The target is a winged helix-turn-helix transcriptional regulator from Thermomonosporaceae, possibly one domain of it: MTRKLAQRTNVCGVTAAIAVIDGKWKTTLLWLLEGRPHRPGELRRRLPDLSEKVLTQALREMEDDGLVLREVHEGLPLKTVYSLTEFGRDLSEALAPLSDWGHRRLDGLAKAQSAPERTPPPFP

The starting binder is a nanobody, numbered sequentially along its chain: QVQLVESGGGLVQPGGRLRLSCAASGFTGRIDAMQWYRQSPGTERELVAAIDIEDGIGDYGDSVKGRFTISRDNAKTTVYLEMNSLKPEDTATYYCSALQGFARYWGRGTQVTVSS

In silico complex, binder last:
Amino acid sequence: MTRKLAQRTNVCGVTAAIAVIDGKWKTTLLWLLEGRPHRPGELRRRLPDLSEKVLTQALREMEDDGLVLREVHEGLPLKTVYSLTEFGRDLSEALAPLSDWGHRRLDGLAKAQSAPERTPPPFP
Amino acid sequence: QVQLVESGGGLVQPGGRLRLSCAASGFTGRIDAMQWYRQSPGTERELVAAIDIEDGIGDYGDSVKGRFTISRDNAKTTVYLEMNSLKPEDTATYYCSALQGFARYWGRGTQVTVSS
Repeated sequence: MTRKLAQRTNVCGVTAAIAVIDGKWKTTLLWLLEGRPHRPGELRRRLPDLSEKVLTQALREMEDDGLVLREVHEGLPLKTVYSLTEFGRDLSEALAPLSDWGHRRLDGLAKAQSAPERTPPPFP
Repeated sequence: QVQLVESGGGLVQPGGRLRLSCAASGFTGRIDAMQWYRQSPGTERELVAAIDIEDGIGDYGDSVKGRFTISRDNAKTTVYLEMNSLKPEDTATYYCSALQGFARYWGRGTQVTVSS
């Protein structure tokens, strides 16, 4: 989906933006990297349900879309660090109002259920 | 009102030390991460150090690793940047930043000048 979007000449900007964060993990990975750079092992520990194969694929796609930078530092063992590009940081900032809207929706659902105060989600 | 207030900047000789503080106030809820950025005239803003507020794990830019340390207070509303072995290249305006979800907030900055 994401790679084919670039072949279209009349695509809504929101649709184009959503396509690069499509999937279960990319918004969460974007959020974690916005906070600080991470090594792959750190990302896996913070997201225990995320397999190494899925993480590697998601990061590769985000790198191909220009959102993350992969740096390999020489040494034994080699150290790989992921961070946001300037373009990825721009996207992360653009998500703030949408995240706020989503949190207000989640709050409204909790109140409609008459549930006790819930623990905030671990992610935006 | 959300505020980030930096302090601790100043003039120091090469090899010297400074401690910057950034106090966060007015946030409704948890701050997820805080960072120090710096910028010299004519350059782009550079990430110096970052800390995940909940677990205290920090990270550093290559140019400051081993010389600078980021930490937070027990209340998790203030972060510090301990700057050791300062070099003229560290001269910049240092800005505090905080991330809450995808919302990013900035302080006004504090000047650090390293000069003979």

Every structure and effect described here is a computed prediction, not a measurement.

How is predicted binding affected by I57T, F102H and A103R together? It isn't, really, and the starting design remains the parent, the best so far on which each trial builds. In the binder's CDR2, Thr57 rests against target Arg36 as isoleucine did. In CDR3, His102 keeps target Trp31, Leu95 and Ala96 and hydrogen-bonds to Ser92, but loses the phenylalanine's contacts with Leu30, Ser99 and Pro124. The pose shifts, with binder Arg103 packing against target Ala96 and forming a salt bridge to Asp100, and binder Arg104 pairing with target Glu93. New polar contacts may offset the lost packing.

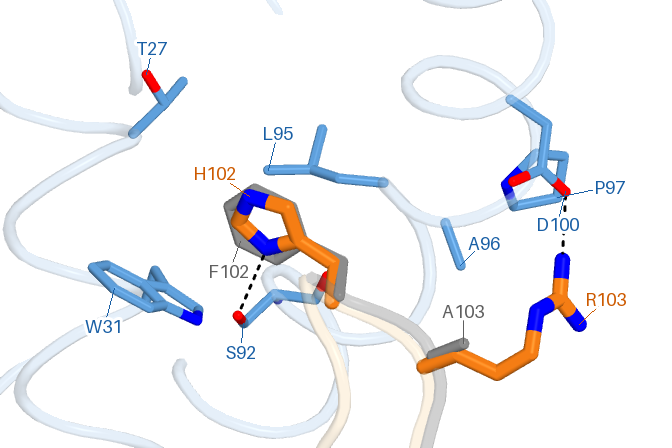
F102H and A103R near target Trp31, Ser92, Ala96 and Asp100, with old side chains in gray, new ones in orange and target residues in blue. Dashes in these pictures mark polar contacts in a single prediction; the text goes by what most predictions agree on, which may be fewer bonds.

Does the D52N variant lose affinity for the target? Yes, affinity is predicted to fall. In the parent, Asp52 of CDR2 forms a salt bridge with target Arg46, and the variant cannot be placed on the target with confidence. Asparagine is nearly the same size but neutral, so the negative charge is probably what matters.

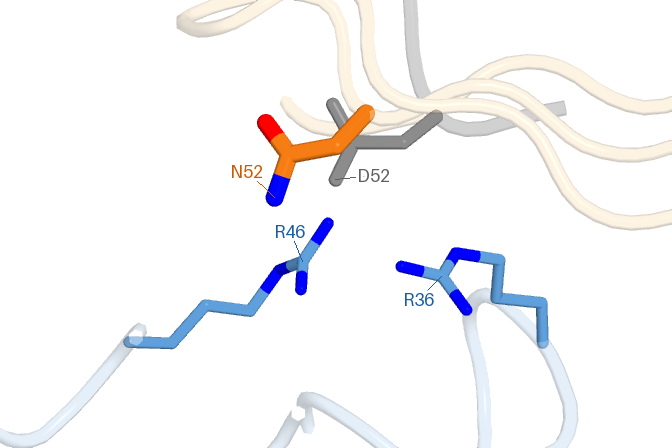
D52N beside target Arg36 and Arg46.

If we introduced D52H, I57K and R104Q, should we expect the binder to improve? No, expect a steep decline, with no reliable pose. The binder gives up the charges behind two salt bridges, from its Asp52 to target Arg46 and from its Arg104 to target Glu34. It also puts a positive lysine where Ile57 lay against target Arg36. Each is a plausible liability, but their effects cannot be separated.

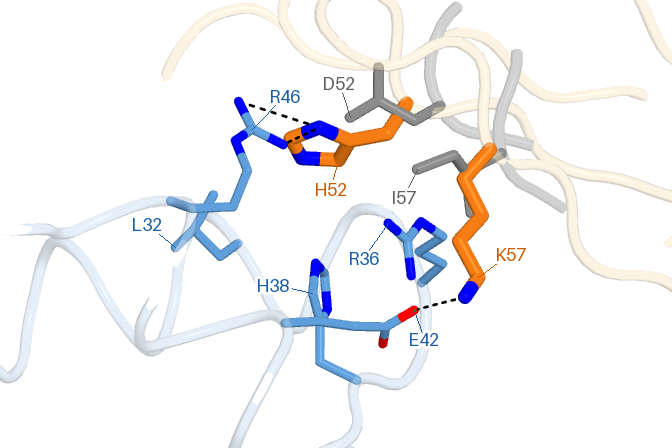
D52H and I57K near target Arg36, His38, Glu42 and Arg46.

How is predicted binding affected by F102H alone? Very negatively, and no dependable pose emerges. Binder Phe102 sits on a largely nonpolar helical patch that includes target Leu30, Trp31, Leu95 and Ala96, which a smaller, polar ring probably suits less well. The same histidine is tolerated alongside I57T and A103R, so its cost depends on context, perhaps on the extra salt bridges in that shifted pose.

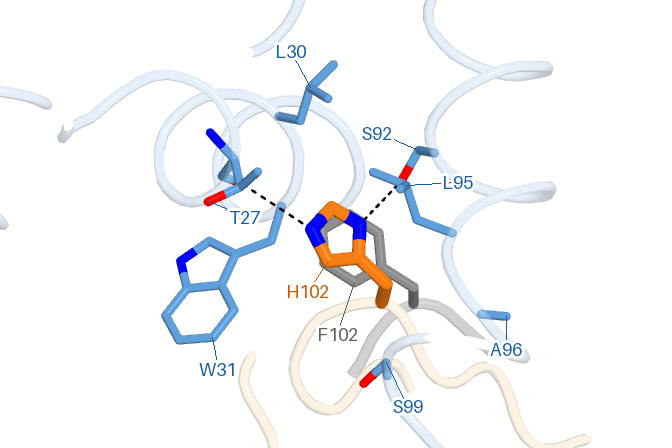
F102H among target Leu30, Trp31, Ser92, Leu95 and Ala96.

Does the D55E variant lose affinity for the target? No, predicted affinity is preserved, and the parent stays. Asp55 in CDR2 has no consistent partner, whereas the longer glutamate reaches target Arg45 and forms a salt bridge. The pose shifts, however, and binder Phe102 loses target Pro124. An added ion pair need not bring a net gain.

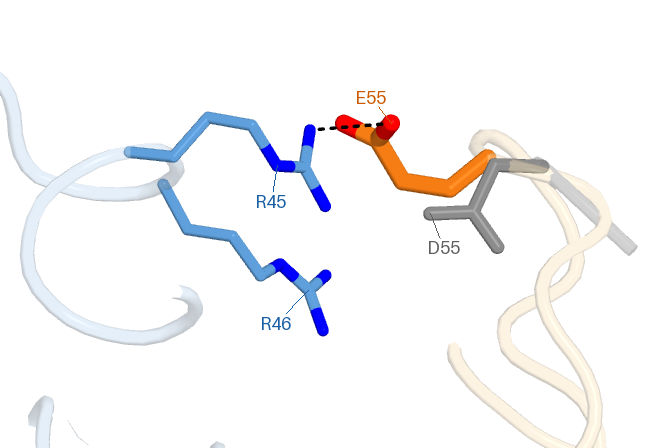
D55E beside target Arg45 and Arg46.

If we introduced D52I, D59E and F102H, should we expect the binder to improve? No, expect a large decline, without a trustworthy pose. Isoleucine cannot keep binder Asp52's salt bridge to target Arg46, and F102H is already costly by itself. Binder Asp59 only grazes target Arg36 and Pro37, and any effect of lengthening it is hidden by the other changes.

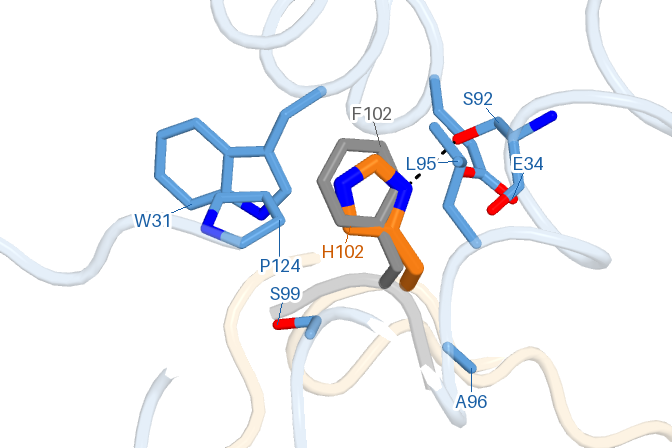
F102H near target Trp31, Ser92, Leu95 and Ala96.

How is predicted binding affected by A33F? Very positively, and this variant becomes the parent. Ala33 in CDR1 touches only target Gly35. Phenylalanine keeps that contact and extends to target Trp31, Leu32, Arg36 and His38, where a helix gives way to a loop. The ring seems to fill space that a methyl group leaves empty, offering a broad face to the aromatic and aliphatic groups around it.

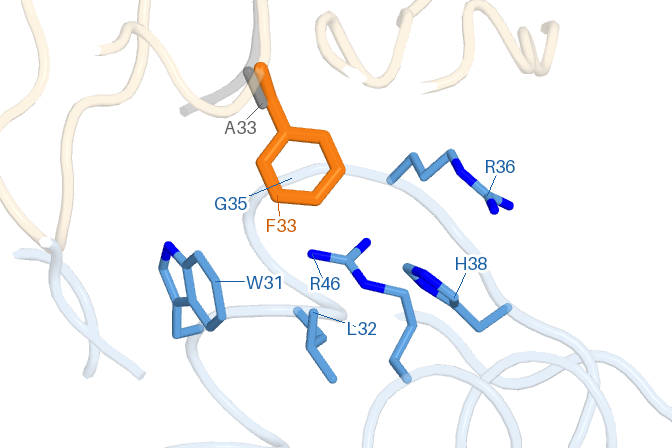
A33F among target Trp31, Leu32, Gly35, Arg36 and His38.

Does the F102L variant lose affinity for the target? Yes, a large loss is predicted, and its placement becomes uncertain. In the new parent, binder Phe102 covers target Leu30, Trp31, Ser92, Leu95 and Ala96. Leucine is also hydrophobic, so that property alone seems insufficient. The patch probably favors the reach and flat shape of the phenyl ring.

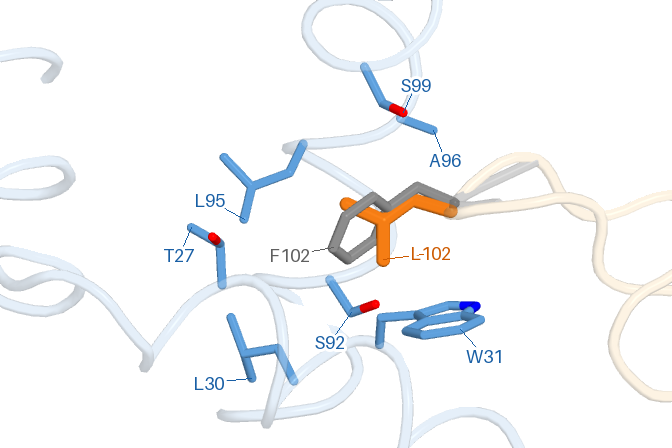
F102L among target Leu30, Trp31, Ser92, Leu95 and Ala96.

If we introduced L99F, G101L and F102I, should we expect the binder to improve? No, expect a sharp decline and no credible pose. These CDR3 changes enlarge Leu99, which lies against target Glu34, add bulk at Gly101, whose backbone hydrogen-bonds to target Trp31, and remove the ring at 102. Given the F102L result, losing the ring may be explanation enough, so little is learned about the other two.

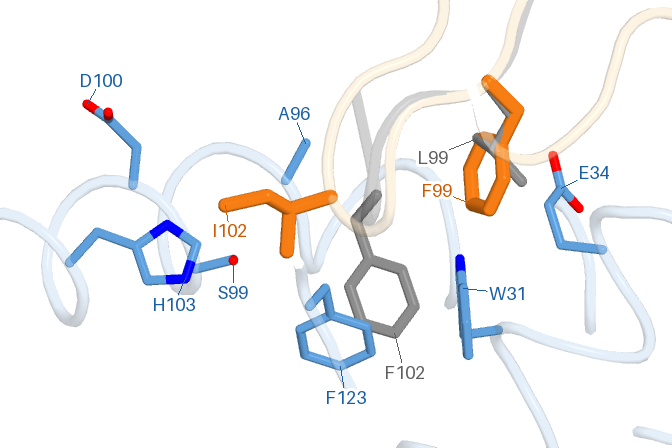
F102I and L99F, overlaid on the parent's pose, near target Trp31, Glu34, Ala96 and Ser99.

How is predicted binding affected by A103R alone? It hardly is, and the change is not kept. Binder Ala103 just brushes target Ala96, while arginine packs against it and forms a salt bridge with target Asp100. Elsewhere, the binder's framework Leu47 gains target Pro37, but its Asp59 loses that residue and its Ile57 loses target Arg36. Gains and losses may simply cancel.

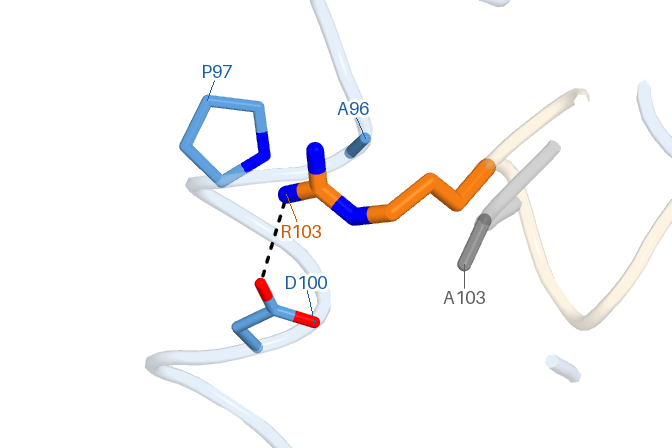
A103R beside target Ala96, Pro97 and Asp100.

Does the D32N variant lose affinity for the target? No, affinity is predicted to hold steady, and the parent is unchanged. At this CDR1 position, asparagine leans on target Trp31 just as aspartate does, which suggests that the charge is dispensable here. Other contacts appear without a net benefit: binder Gln35 hydrogen-bonds to the backbone of target Glu34, binder Glu54 pairs with target Arg46, and binder Phe102 reaches target Thr27.

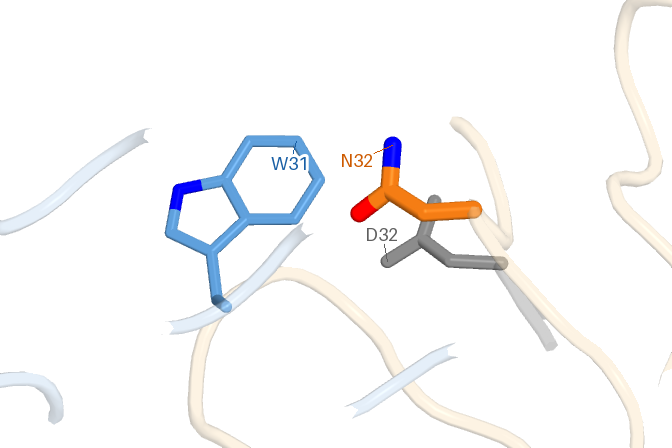
D32N beside target Trp31.

If we introduced D59T, L99H and F102L, should we expect the binder to improve? No, expect a heavy loss, with the pose unresolved. In the parent, binder Asp59 packs against target Pro37 and binder Leu99 against target Glu34. F102L alone causes a similar drop, so this trial cannot tell us whether threonine and histidine suit those sites.

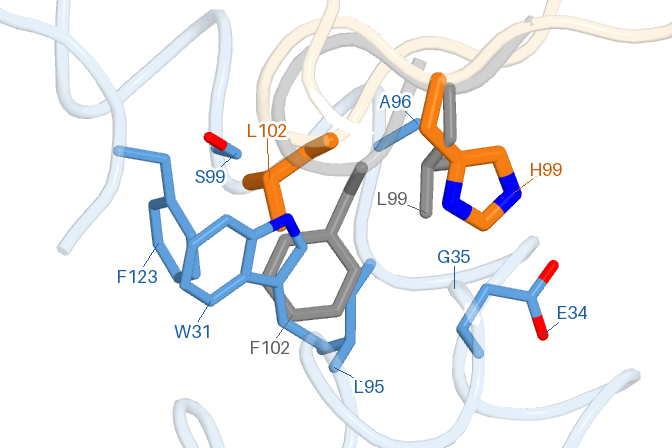
F102L and L99H, overlaid on the parent's pose, near target Trp31, Glu34, Leu95 and Ala96.

How is predicted binding affected by R30N, F102V and R104G? Very negatively, and no convincing pose is found. Arg30 in CDR1 has no stable target contact to lose. Valine at 102, though, is much smaller than the ring it replaces, and glycine at 104 removes the side chain that packs against target Glu34, pairs with its charge and hydrogen-bonds to its backbone. The two CDR3 changes are the likelier causes.

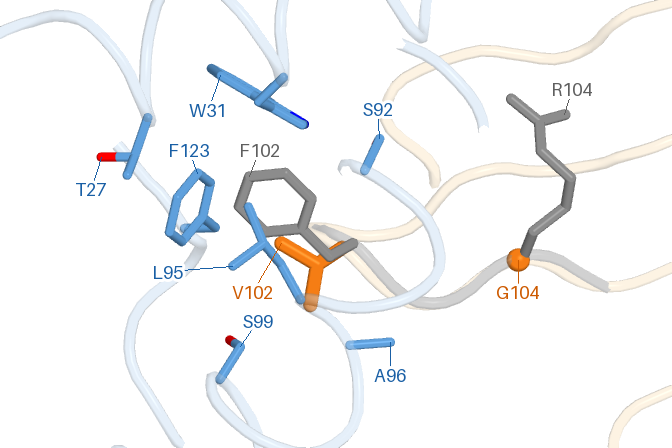
F102V and R104G, overlaid on the parent's pose, near target Trp31, Ser92, Leu95 and Ala96.

Does the variant with D32E, F33W and D59S lose affinity for the target? Yes, a loss is predicted. Binder Glu32 still meets target Trp31, and binder Trp33 keeps most of the phenylalanine's contacts, trading target Leu32 for Arg46. Binder Ser59 leaves target Pro37 and only skims Arg36, which binder Ile57 also loses, although binder Gln35 gains a hydrogen bond to the backbone of target Glu34. Looser packing on the target's loop or a poorer fit of the larger ring could be responsible, but no change is isolated.

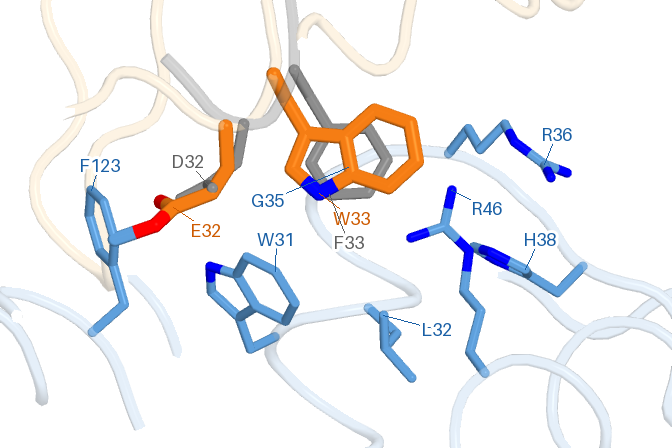
F33W and D32E near target Trp31, Leu32, Arg36, His38 and Arg46.

If we introduced D32W, should we expect the binder to improve? No, expect a large decline. Binder Trp32 packs against target Trp31, as aspartate does, so the contacts do not explain the drop. Since asparagine is tolerated, excess bulk is a more plausible cause than lost charge.

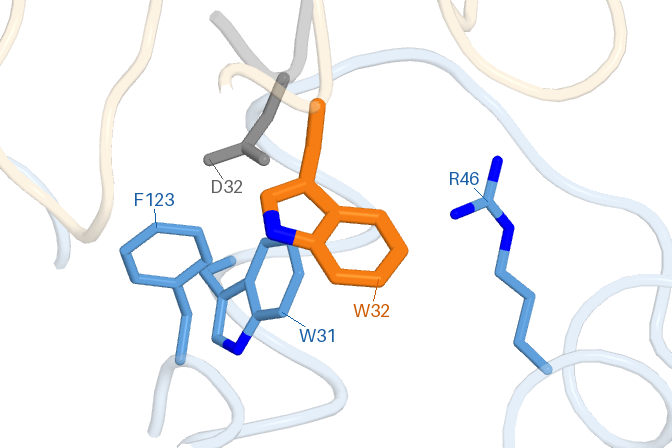
D32W near target Trp31, Arg46 and Phe123.

How is predicted binding affected by L99M, G101T and R104K? Positively, and all three changes carry forward into a new parent. Binder Leu99 touched only target Glu34, whereas the flexible methionine also reaches Trp31 and Gly35. Binder Thr101 packs against target Trp31 in place of glycine's backbone hydrogen bond, and binder Lys104 keeps only the salt bridge from arginine's contacts with target Glu34. In addition, binder Gln35 bonds to that residue's backbone and binder Phe102 gains target Thr27. Fuller packing around target Trp31 may explain the gain, but the credit belongs to the set.

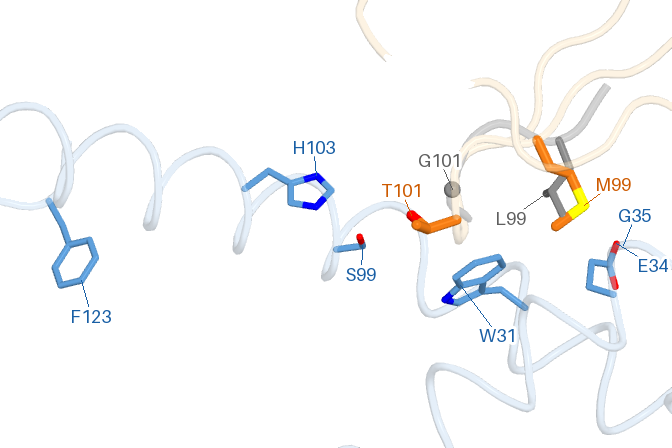
L99M and G101T near target Trp31, Glu34 and Gly35.

Does the F102P variant lose affinity for the target? Yes, much of its predicted affinity is lost. Binder Phe102 spans target Thr27, Leu30, Trp31, Ser92, Leu95, Ala96 and Ser99, while proline leaves all of these and touches only target His103. The pose shifts, with binder Asp52 packing and pairing with target Arg36 as binder Asp59 loses it. Proline probably cannot cover the patch, and its rigid backbone may also reshape CDR3.

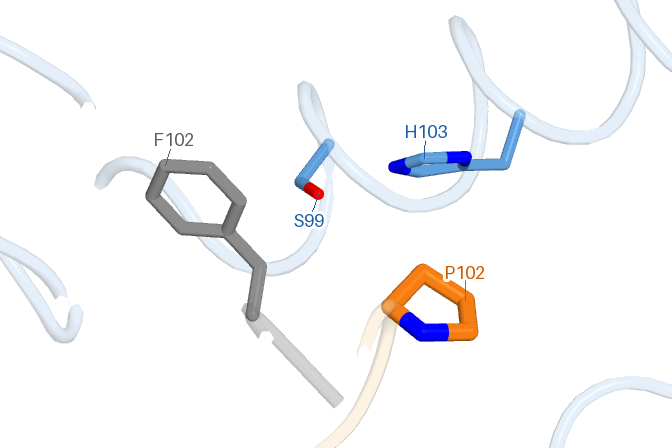
F102P near target Ser99 and His103, with the parent overlaid on the variant's pose.

If we introduced D32M, D52V and F102P, should we expect the binder to improve? No, expect a severe decline, with no well-defined pose. In this parent, binder Asp32 both packs against target Trp31 and joins binder Asp52 in pairing with target Arg46. Methionine and valine remove both charges, on top of a proline that is very costly alone.

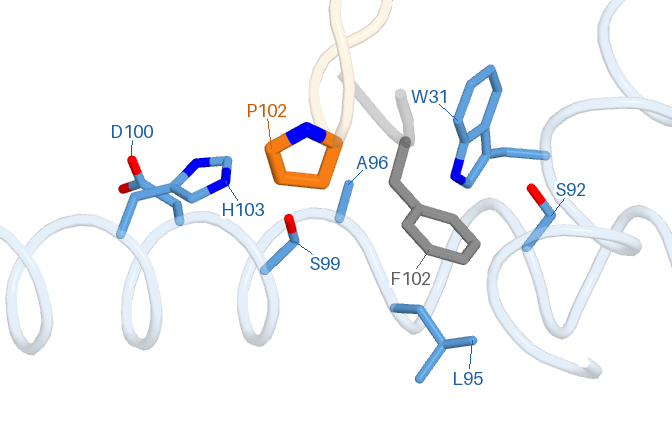
F102P, overlaid on the parent's pose, near target Trp31, Leu95, Ala96 and His103.

The best design carries A33F, L99M, G101T and R104K. It is predicted to bind far better than the start, with a confidently modelled interface.

Its sequence is: QVQLVESGGGLVQPGGRLRLSCAASGFTGRIDFMQWYRQSPGTERELVAAIDIEDGIGDYGDSVKGRFTISRDNAKTTVYLEMNSLKPEDTATYYCSAMQTFAKYWGRGTQVTVSS

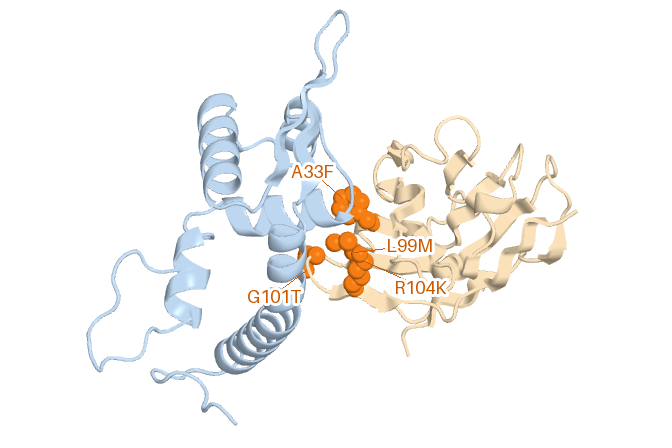
The whole final complex, with the target in pale blue, the binder in pale orange and the side chains that differ from the start as orange spheres.

The predictions favor a binder with two phenylalanines flanking target Trp31. Binder Phe102 covers the helical patch that includes target Leu30, Leu95 and Ala96, and binder Phe33 fills the space beside target Leu32, Gly35, Arg36 and His38. Met99, Thr101 and Lys104 are favored as a group on the binder, adding packing around target Trp31 while keeping a positive charge opposite target Glu34.

They also favor a negative charge at binder position 52, facing target Arg46, and a compact polar residue at 32. Supporting contacts come from binder Gln35, which hydrogen-bonds to the backbone of target Glu34 and Gly35, and from binder Ile57 and Asp59 along the target's loop at Arg36 and Pro37.

The changes to avoid, on these predictions, are leucine or proline at binder position 102, histidine there without accompanying changes, a neutral residue at 52 and tryptophan at 32. Extra salt bridges from binder positions 55 or 103 bring no predicted gain on their own, and the clearest benefit comes from filling open space with a well-fitting ring.